Biochemist: Which surface of the target does the binder cover?

Structural biologist: A patch of strands and neighbouring loops on a DUF35 domain-containing protein from a Rhodobiaceae bacterium. The binder, a nanobody, reaches it with CDR2 and CDR3. All structures and outcomes here are computed, with no experiment to confirm them.

Biochemist: I number each chain sequentially, without an antibody scheme.

The target is: MDILQVYKCVKCSKETFPQKLICNNCGSIDFIMINSEHAIVEETSIIRHMLGSKDWKPRKIGSVRTNKGVLLTVGLSDEIVSGDKIILFQKDGAILGRKE

The starting nanobody is: QVKLEESGGGLVQAGGSLRLSCAASERSGSIKAMAWFRQAPGAEREFVAVIRLSGGVTYYADSVKGRFTISRDNAKVTVYLQMNNLKREDTAVYFCAVLVRPVLTDNEKNYDYWGQGTQVTVSS

Folding the sequences together gives this model.
């Protein structure tokens, strides 16, 4: 499992995810990948299963915000609620959060 | 394969300056960026600065910004770290690292090749 990396504009420091071709704040094309581990959960939802019986399980997701204001939709453990502090990581191409 | 040789380390008094060098000893068009990291005794290795060889775009850790300058020699695959106004907390082994991918990063796990390190000691 890898620490989530976001893209920081080297000119104006605005952070974004996913990578953009051009910084929407200052127009620079130059970015650096940096670790972005910490976020706070803003809202959660449960994607209910669609009945096809055994291939779908309810999944909690949430909108979360990093320390620098990057907004992400991530998969969450069931115990996580709005306001919780979480650690962001990537697994198999998915962005996930776990309680700190 | 890329081999890196750091040089320029040593003992210096607080407030002083040093200049580190890192030369890649292999002909290569594959190197896209070069960086400096450092490791104090008992600590994890931390990012210091990176320069993209194309266009010379730089990025610095907050702890060294304004005091350190990373630069490159346009005629060689060589980078320098000019360290001014040195402090005791700058004492560390300094490592040169290279990226062969078109991305800048402060994460050591993304770097492809590493030098052996050069000791910098700042005395009071």
């Amino acid at each position: 499992m890898d620490i989530l990396q976001v893209y920081k504009c080297v000119k104006c420091s605005k952070e974004t995810f996913p990578q953009k071709l051009i910084c929407n704040n200052c127009g620079s094309i130059d970015f650096i990948m940096i670790n972005s581990e910490h976020a706070i959960v803003e809202e959660t939802s449960i994607i209910r299963h669609m009945l096809g019986s055994k291939d779908w399980k309810p999944r909690k997701i949430g909108s979360v915000r990093t320390n620098k204001g990057v907004l992400l939709t991530v998969g969450l453990s069931d115990e996580i609620v709005s306001g919780d502090k979480i650690i962001l990581f990537q697994k198999d191409g998915a962005i996930l959060g776990r309680k700190e | 394969q890329v081999k890196l040789e750091e040089s320029g380390g040593g003992l210096v008094q607080a407030g002083g300056s040093l200049r580190l060098s890192c030369a890649a000893s292999e002909r290569s068009g594959s190197i896209k960026a070069m960086a400096w990291f450092r490791q104090a005794p008992g600590a994890e290795r931390e990012f210091v600065a990176v320069i993209r060889l194309s266009g010379g775009v730089t990025y610095y850790a907050d702890s060294v910004k304004g005091r350190f300058t990373i630069s490159r020699d346009n005629a060689k695959v060589t980078v320098y770290l000019q360290m001014n106004n040195l402090k005791r907390e700058d004492t560390a082994v300094y490592f040169c690292a290279v990226l062969v991918r078109p991305v800048l990063t402060d994460n050591e796990k993304n770097y492809d090749y590493w030098g052996q390190g050069t000791q910098v000691t700042v005395s009071s």

Would R to W at position 52 with Y to W at position 59 be a gain or a loss for binding?

Structural biologist: A predicted loss. In CDR2, R52 forms a salt bridge with target D30, while Y59 hydrogen-bonds to target K8 and rests against K8 and I32. Tryptophans remove the charge and the hydroxyl, which may matter, but this candidate has no reliable pose to inspect.

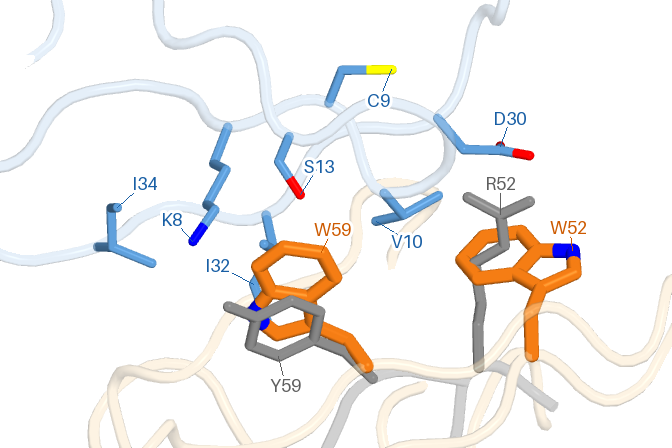
R to W at position 52 and Y to W at position 59 near target K8, D30 and I32, with old side chains gray, new ones orange and target residues blue. Here and below, any dashes link polar atoms that lie close in one sampled model; the description keeps to bonds found in a majority of the models.

Biochemist: Is T to H at position 105 with N to T at position 110 harmful or helpful?

Structural biologist: Harmful, by the prediction. In CDR3, T105 lies against target M33 and hydrogen-bonds to its backbone, and N110 hydrogen-bonds to target Q5. A bulkier ring and a shorter side chain might disturb those bonds, though their placement is uncertain.

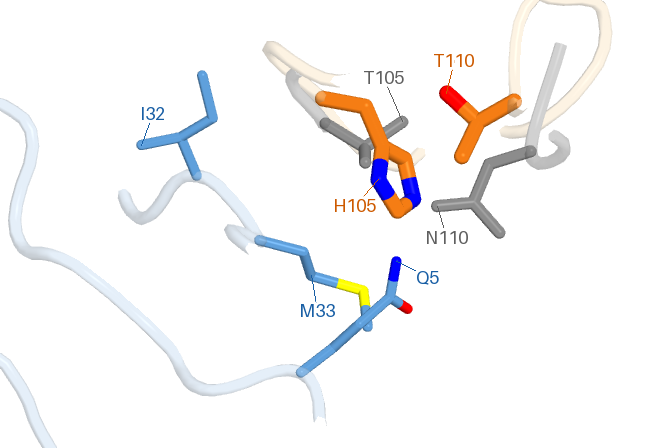
T to H at position 105 and N to T at position 110 near target Q5 and M33.

Biochemist: I need something at least as good as the working design, still our starting sequence. Does L to V at position 104 with N to Q at position 107 clear that bar?

Structural biologist: No, it is predicted to fall short. Binder L104 leans on target I32 and pairs backbones with M33, while binder N107 touches target Q5 and hydrogen-bonds to N35. Valine is shorter and glutamine longer, so either could spoil the fit. No dependable pose emerges.

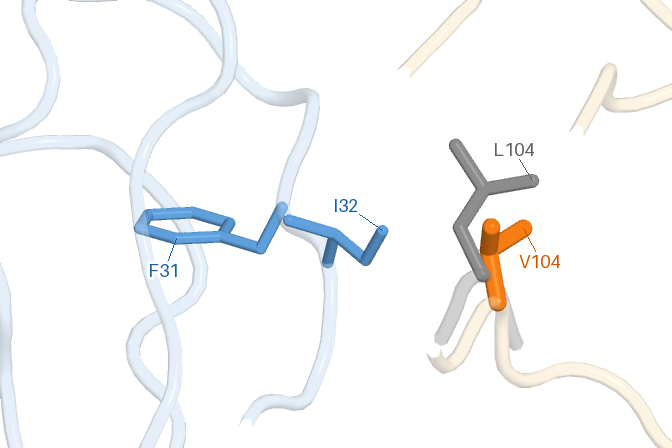
L to V at position 104 near target F31 and I32.

Biochemist: Rate L to V at position 104 with D to Y at position 106: helps, hurts or neutral?

Structural biologist: It hurts the modelled binding. Binder D106 also pairs backbones with target M33, and touches I34. Tyrosine may crowd that spot, but the pose is unresolved and the valine could be responsible.

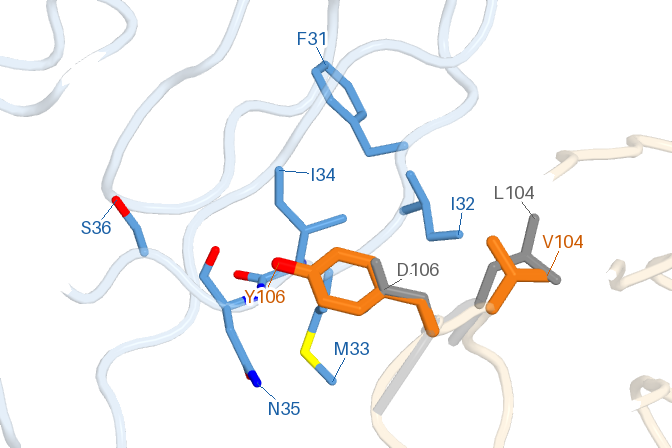
L to V at position 104 and D to Y at position 106, laid onto the earlier pose near target I32, M33 and I34.

Biochemist: Would R to K at position 52 with G to N at position 55 bind any differently?

Structural biologist: Yes, more strongly in the prediction, so this becomes the working design. K52 keeps the salt bridge to target D30, and N55 adds a hydrogen bond to it where glycine had no steady contact. A cation and an amide plausibly suit that carboxylate. Elsewhere, binder V103 gains contact with target Y7, while T105 and N107 lose their hydrogen bonds to target M33 and N35.

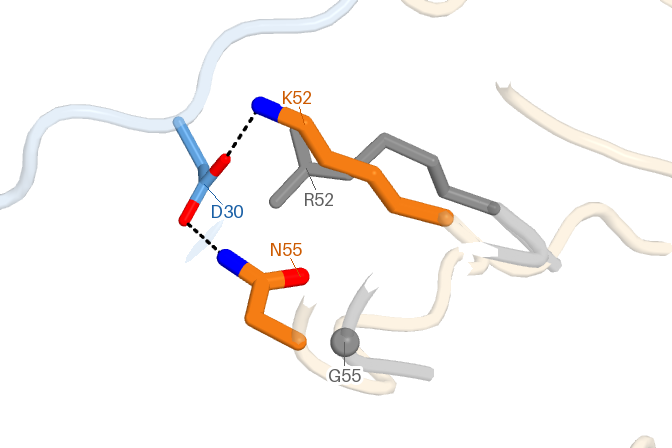
R to K at position 52 and G to N at position 55 near target D30.

Biochemist: Is N to S at position 55 with V to N at position 57 likely to be harmful?

Structural biologist: No, it is predicted to be about neutral. S55 still hydrogen-bonds to target D30. N57 touches target V10 and D30, as valine does, and adds a bond to D30. Binder K52 also settles against D30, and L104 pairs backbones with target F31. The extra contacts bring no clear benefit, and the working design stays.

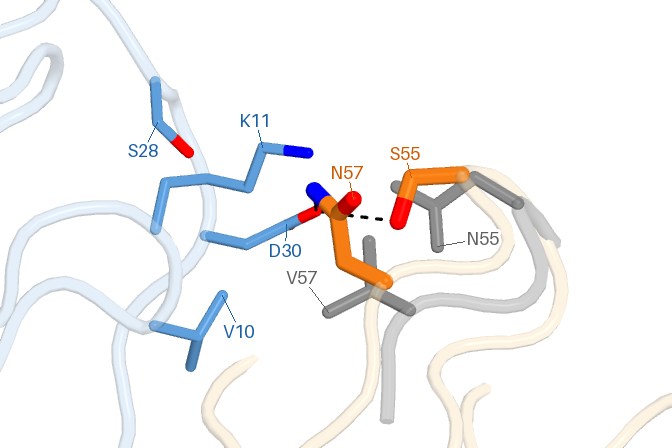
N to S at position 55 and V to N at position 57 near target V10 and D30.

Biochemist: Would N to T at position 55 with T to N at position 105 be a gain or a loss?

Structural biologist: Neither, as computed, so we keep neither. T55 loses the bond to target D30, while position 105 trades contact with target M33 for a hydrogen bond to Q5. The changes may cancel, or both may matter little.

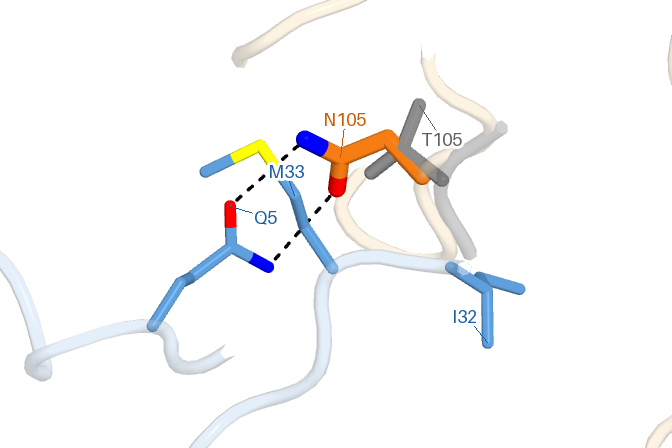
T to N at position 105 near target Q5 and M33.

Biochemist: Is V to Y at position 57 with N to D at position 110 harmful or helpful?

Structural biologist: Very harmful to predicted binding, with no trustworthy pose. Tyrosine may be too large where valine meets target V10 and D30, and aspartate puts a charge where an amide bonded to target Q5.

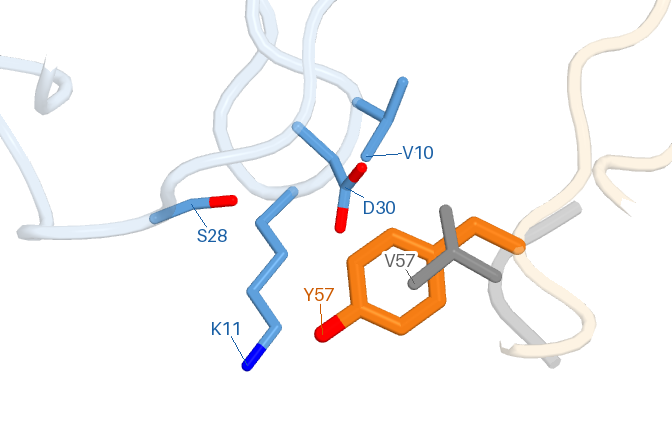
V to Y at position 57 near target V10 and D30.

Biochemist: Does T to N at position 105 with D to V at position 106 clear the working design's bar?

Structural biologist: Yes, and it is predicted to surpass it by far, so both mutations carry forward. N105 again swaps target M33 for a bond to Q5. D106 only grazes the target in the previous design, whereas V106 sits against target I32 and I34 and pairs backbones with M33. A hydrophobic side chain probably suits those isoleucines better than a carboxylate, although valine is not tested alone.

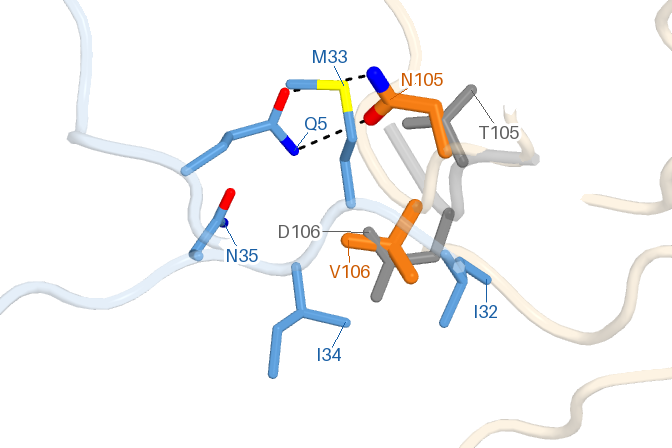
T to N at position 105 and D to V at position 106 near target Q5, I32, M33 and I34.

Biochemist: How do you rate L to V at position 104 with N to S at position 105?

Structural biologist: It hurts badly in the prediction, and the pose becomes uncertain. Both side chains shorten, possibly weakening leucine's contact with target I32 and asparagine's bond to target Q5.

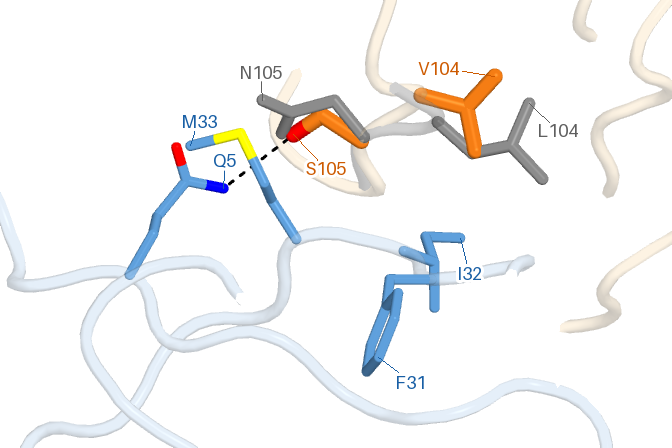
L to V at position 104 and N to S at position 105 near target Q5 and I32.

Biochemist: Would L to A at position 104 with N to V at position 105 bind any differently?

Structural biologist: Yes, far more weakly, as modelled. No firm pose shows why, but alanine offers target I32 little surface, and valine's side chain cannot hydrogen-bond to target Q5.

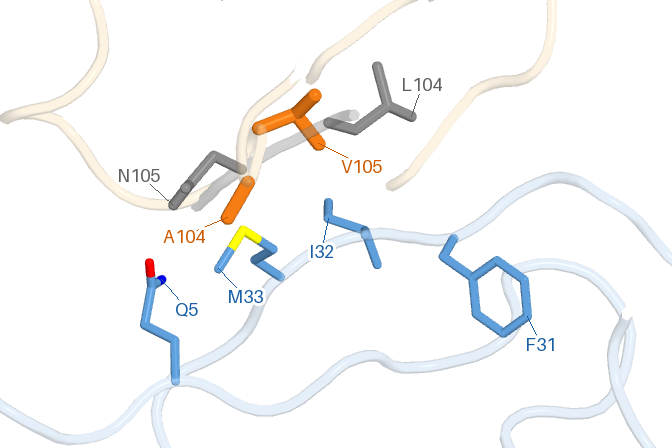
L to A at position 104 and N to V at position 105, laid onto the earlier pose near target Q5 and I32.

Biochemist: Is V to L at position 57 with V to F at position 103 likely to be harmful?

Structural biologist: Yes, a large loss is predicted. L57 keeps valine's contacts with target V10 and D30. F103 keeps target M33 but exchanges Y7 for Q19. Perhaps the larger side chains fit less snugly, though the contacts hardly explain so large a drop.

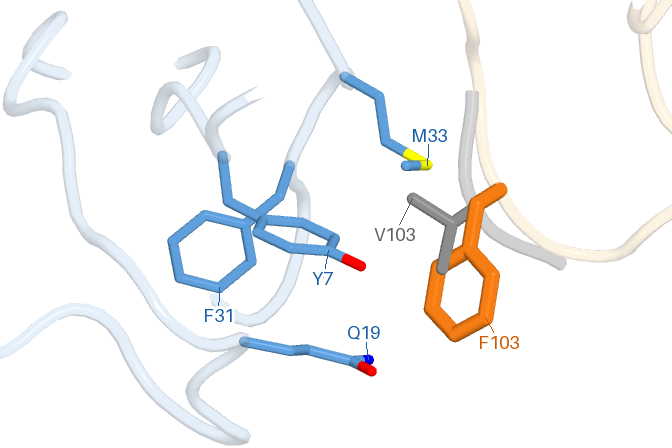
V to F at position 103 near target Y7, Q19 and M33.

Biochemist: Would V to S at position 50 with N to V at position 110 be a gain or a loss?

Structural biologist: A large predicted loss, without a settled pose. Binder V50, in CDR2, only brushes target I32, and N110 by now only brushes target Q5. Such light contacts don't explain it.

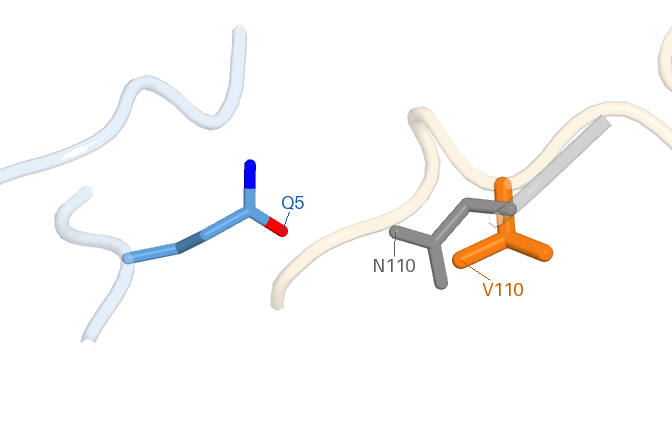
N to V at position 110, laid onto the earlier pose near target Q5.

Biochemist: Is P to G at position 102 with N to Q at position 110 harmful or helpful?

Structural biologist: Helpful, the prediction says, and this is the new working design. Position 102 has no steady target contact before or after, and Q110 gives up the faint touch on target Q5. Binder V103 gains contact with target I32, while binder K109 loses a salt bridge to target D2. Glycine's flexibility may let CDR3 settle better, but that is an inference.

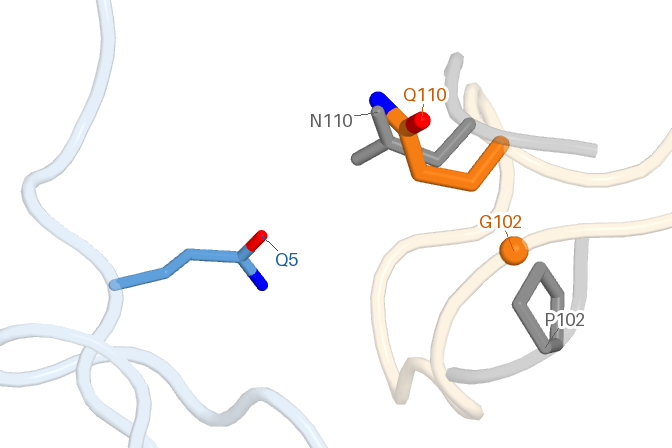
P to G at position 102 and N to Q at position 110, with target Q5.

Biochemist: Does V to Y at position 57 with Y to R at position 59 meet the bar?

Structural biologist: No, it is predicted to fall far short, with no reliable pose. Tyrosine may again crowd target V10 and D30. Arginine replaces a ring bonded to target K8 with a positive charge that could repel it.

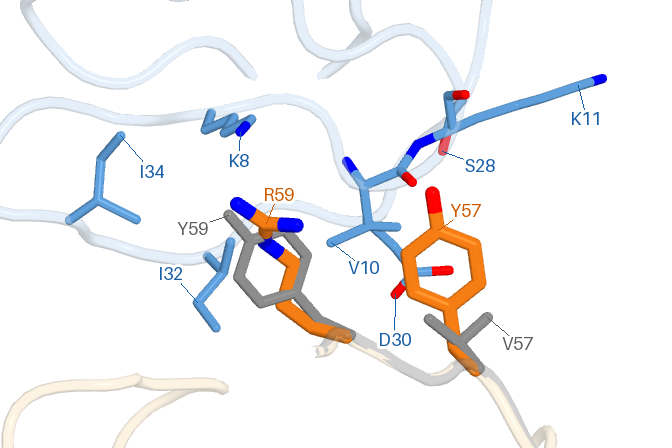
V to Y at position 57 and Y to R at position 59, laid onto the earlier pose near target K8, V10 and D30.

Biochemist: Rate L to K at position 104 with N to R at position 105.

Structural biologist: It hurts predicted binding greatly, and the candidate cannot be placed with confidence. Lysine's charge seems ill suited to target I32, and arginine may be too long to reproduce the bond to target Q5.

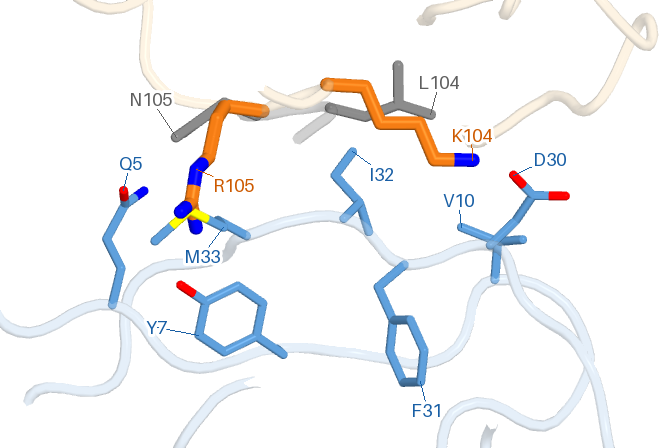
L to K at position 104 and N to R at position 105 near target Q5 and I32.

Biochemist: Would Y to H at position 59 with L to I at position 104 bind any differently?

Structural biologist: Yes, much more weakly by the computation. H59 still touches target I32 but loses both the hydrogen bond and the packing with K8. I104 retains leucine's contacts with target I32 and M33. That points toward the histidine, without clearing the isoleucine.

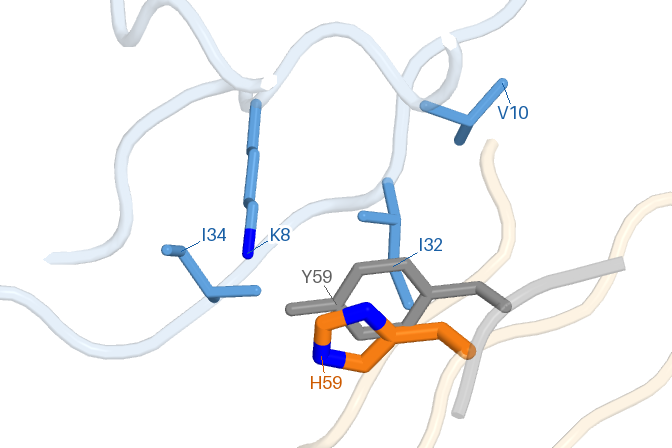
Y to H at position 59 near target K8 and I32.

Biochemist: Which design comes out best?

Structural biologist: The one carrying K52, N55, G102, N105, V106 and Q110. It is predicted to bind far better than the start, with moderate confidence in its interface.

Its sequence is: QVKLEESGGGLVQAGGSLRLSCAASERSGSIKAMAWFRQAPGAEREFVAVIKLSNGVTYYADSVKGRFTISRDNAKVTVYLQMNNLKREDTAVYFCAVLVRGVLNVNEKQYDYWGQGTQVTVSS

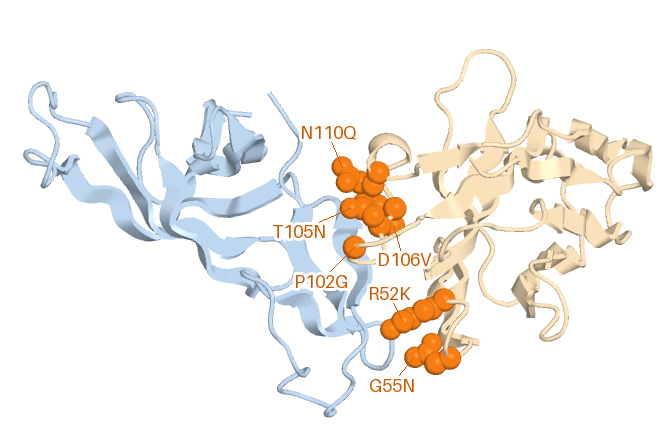
The final complex, with the target pale blue, the binder pale orange and side chains that differ from the start as orange spheres.

Biochemist: So what does this target want from a binder?

Structural biologist: The predictions favor a hydrophobic CDR3 against the target's strands: V103 on target Y7, F31, I32 and M33, L104 on I32, and V106 on I32 and I34. Binder L104 and V106 pair backbones with target M33, and N105 between them bonds to target Q5. In CDR2, they favor lysine at 52 and a small hydrogen-bond donor at 55 for target D30, a compact residue at 57 beside target V10, and tyrosine at 59 for target K8 and I32.

They argue against replacing binder Y59 or L104, and against aromatic rings at 52, 57, 103 or 106. Mutations always come in pairs here, so each single-position preference remains an inference.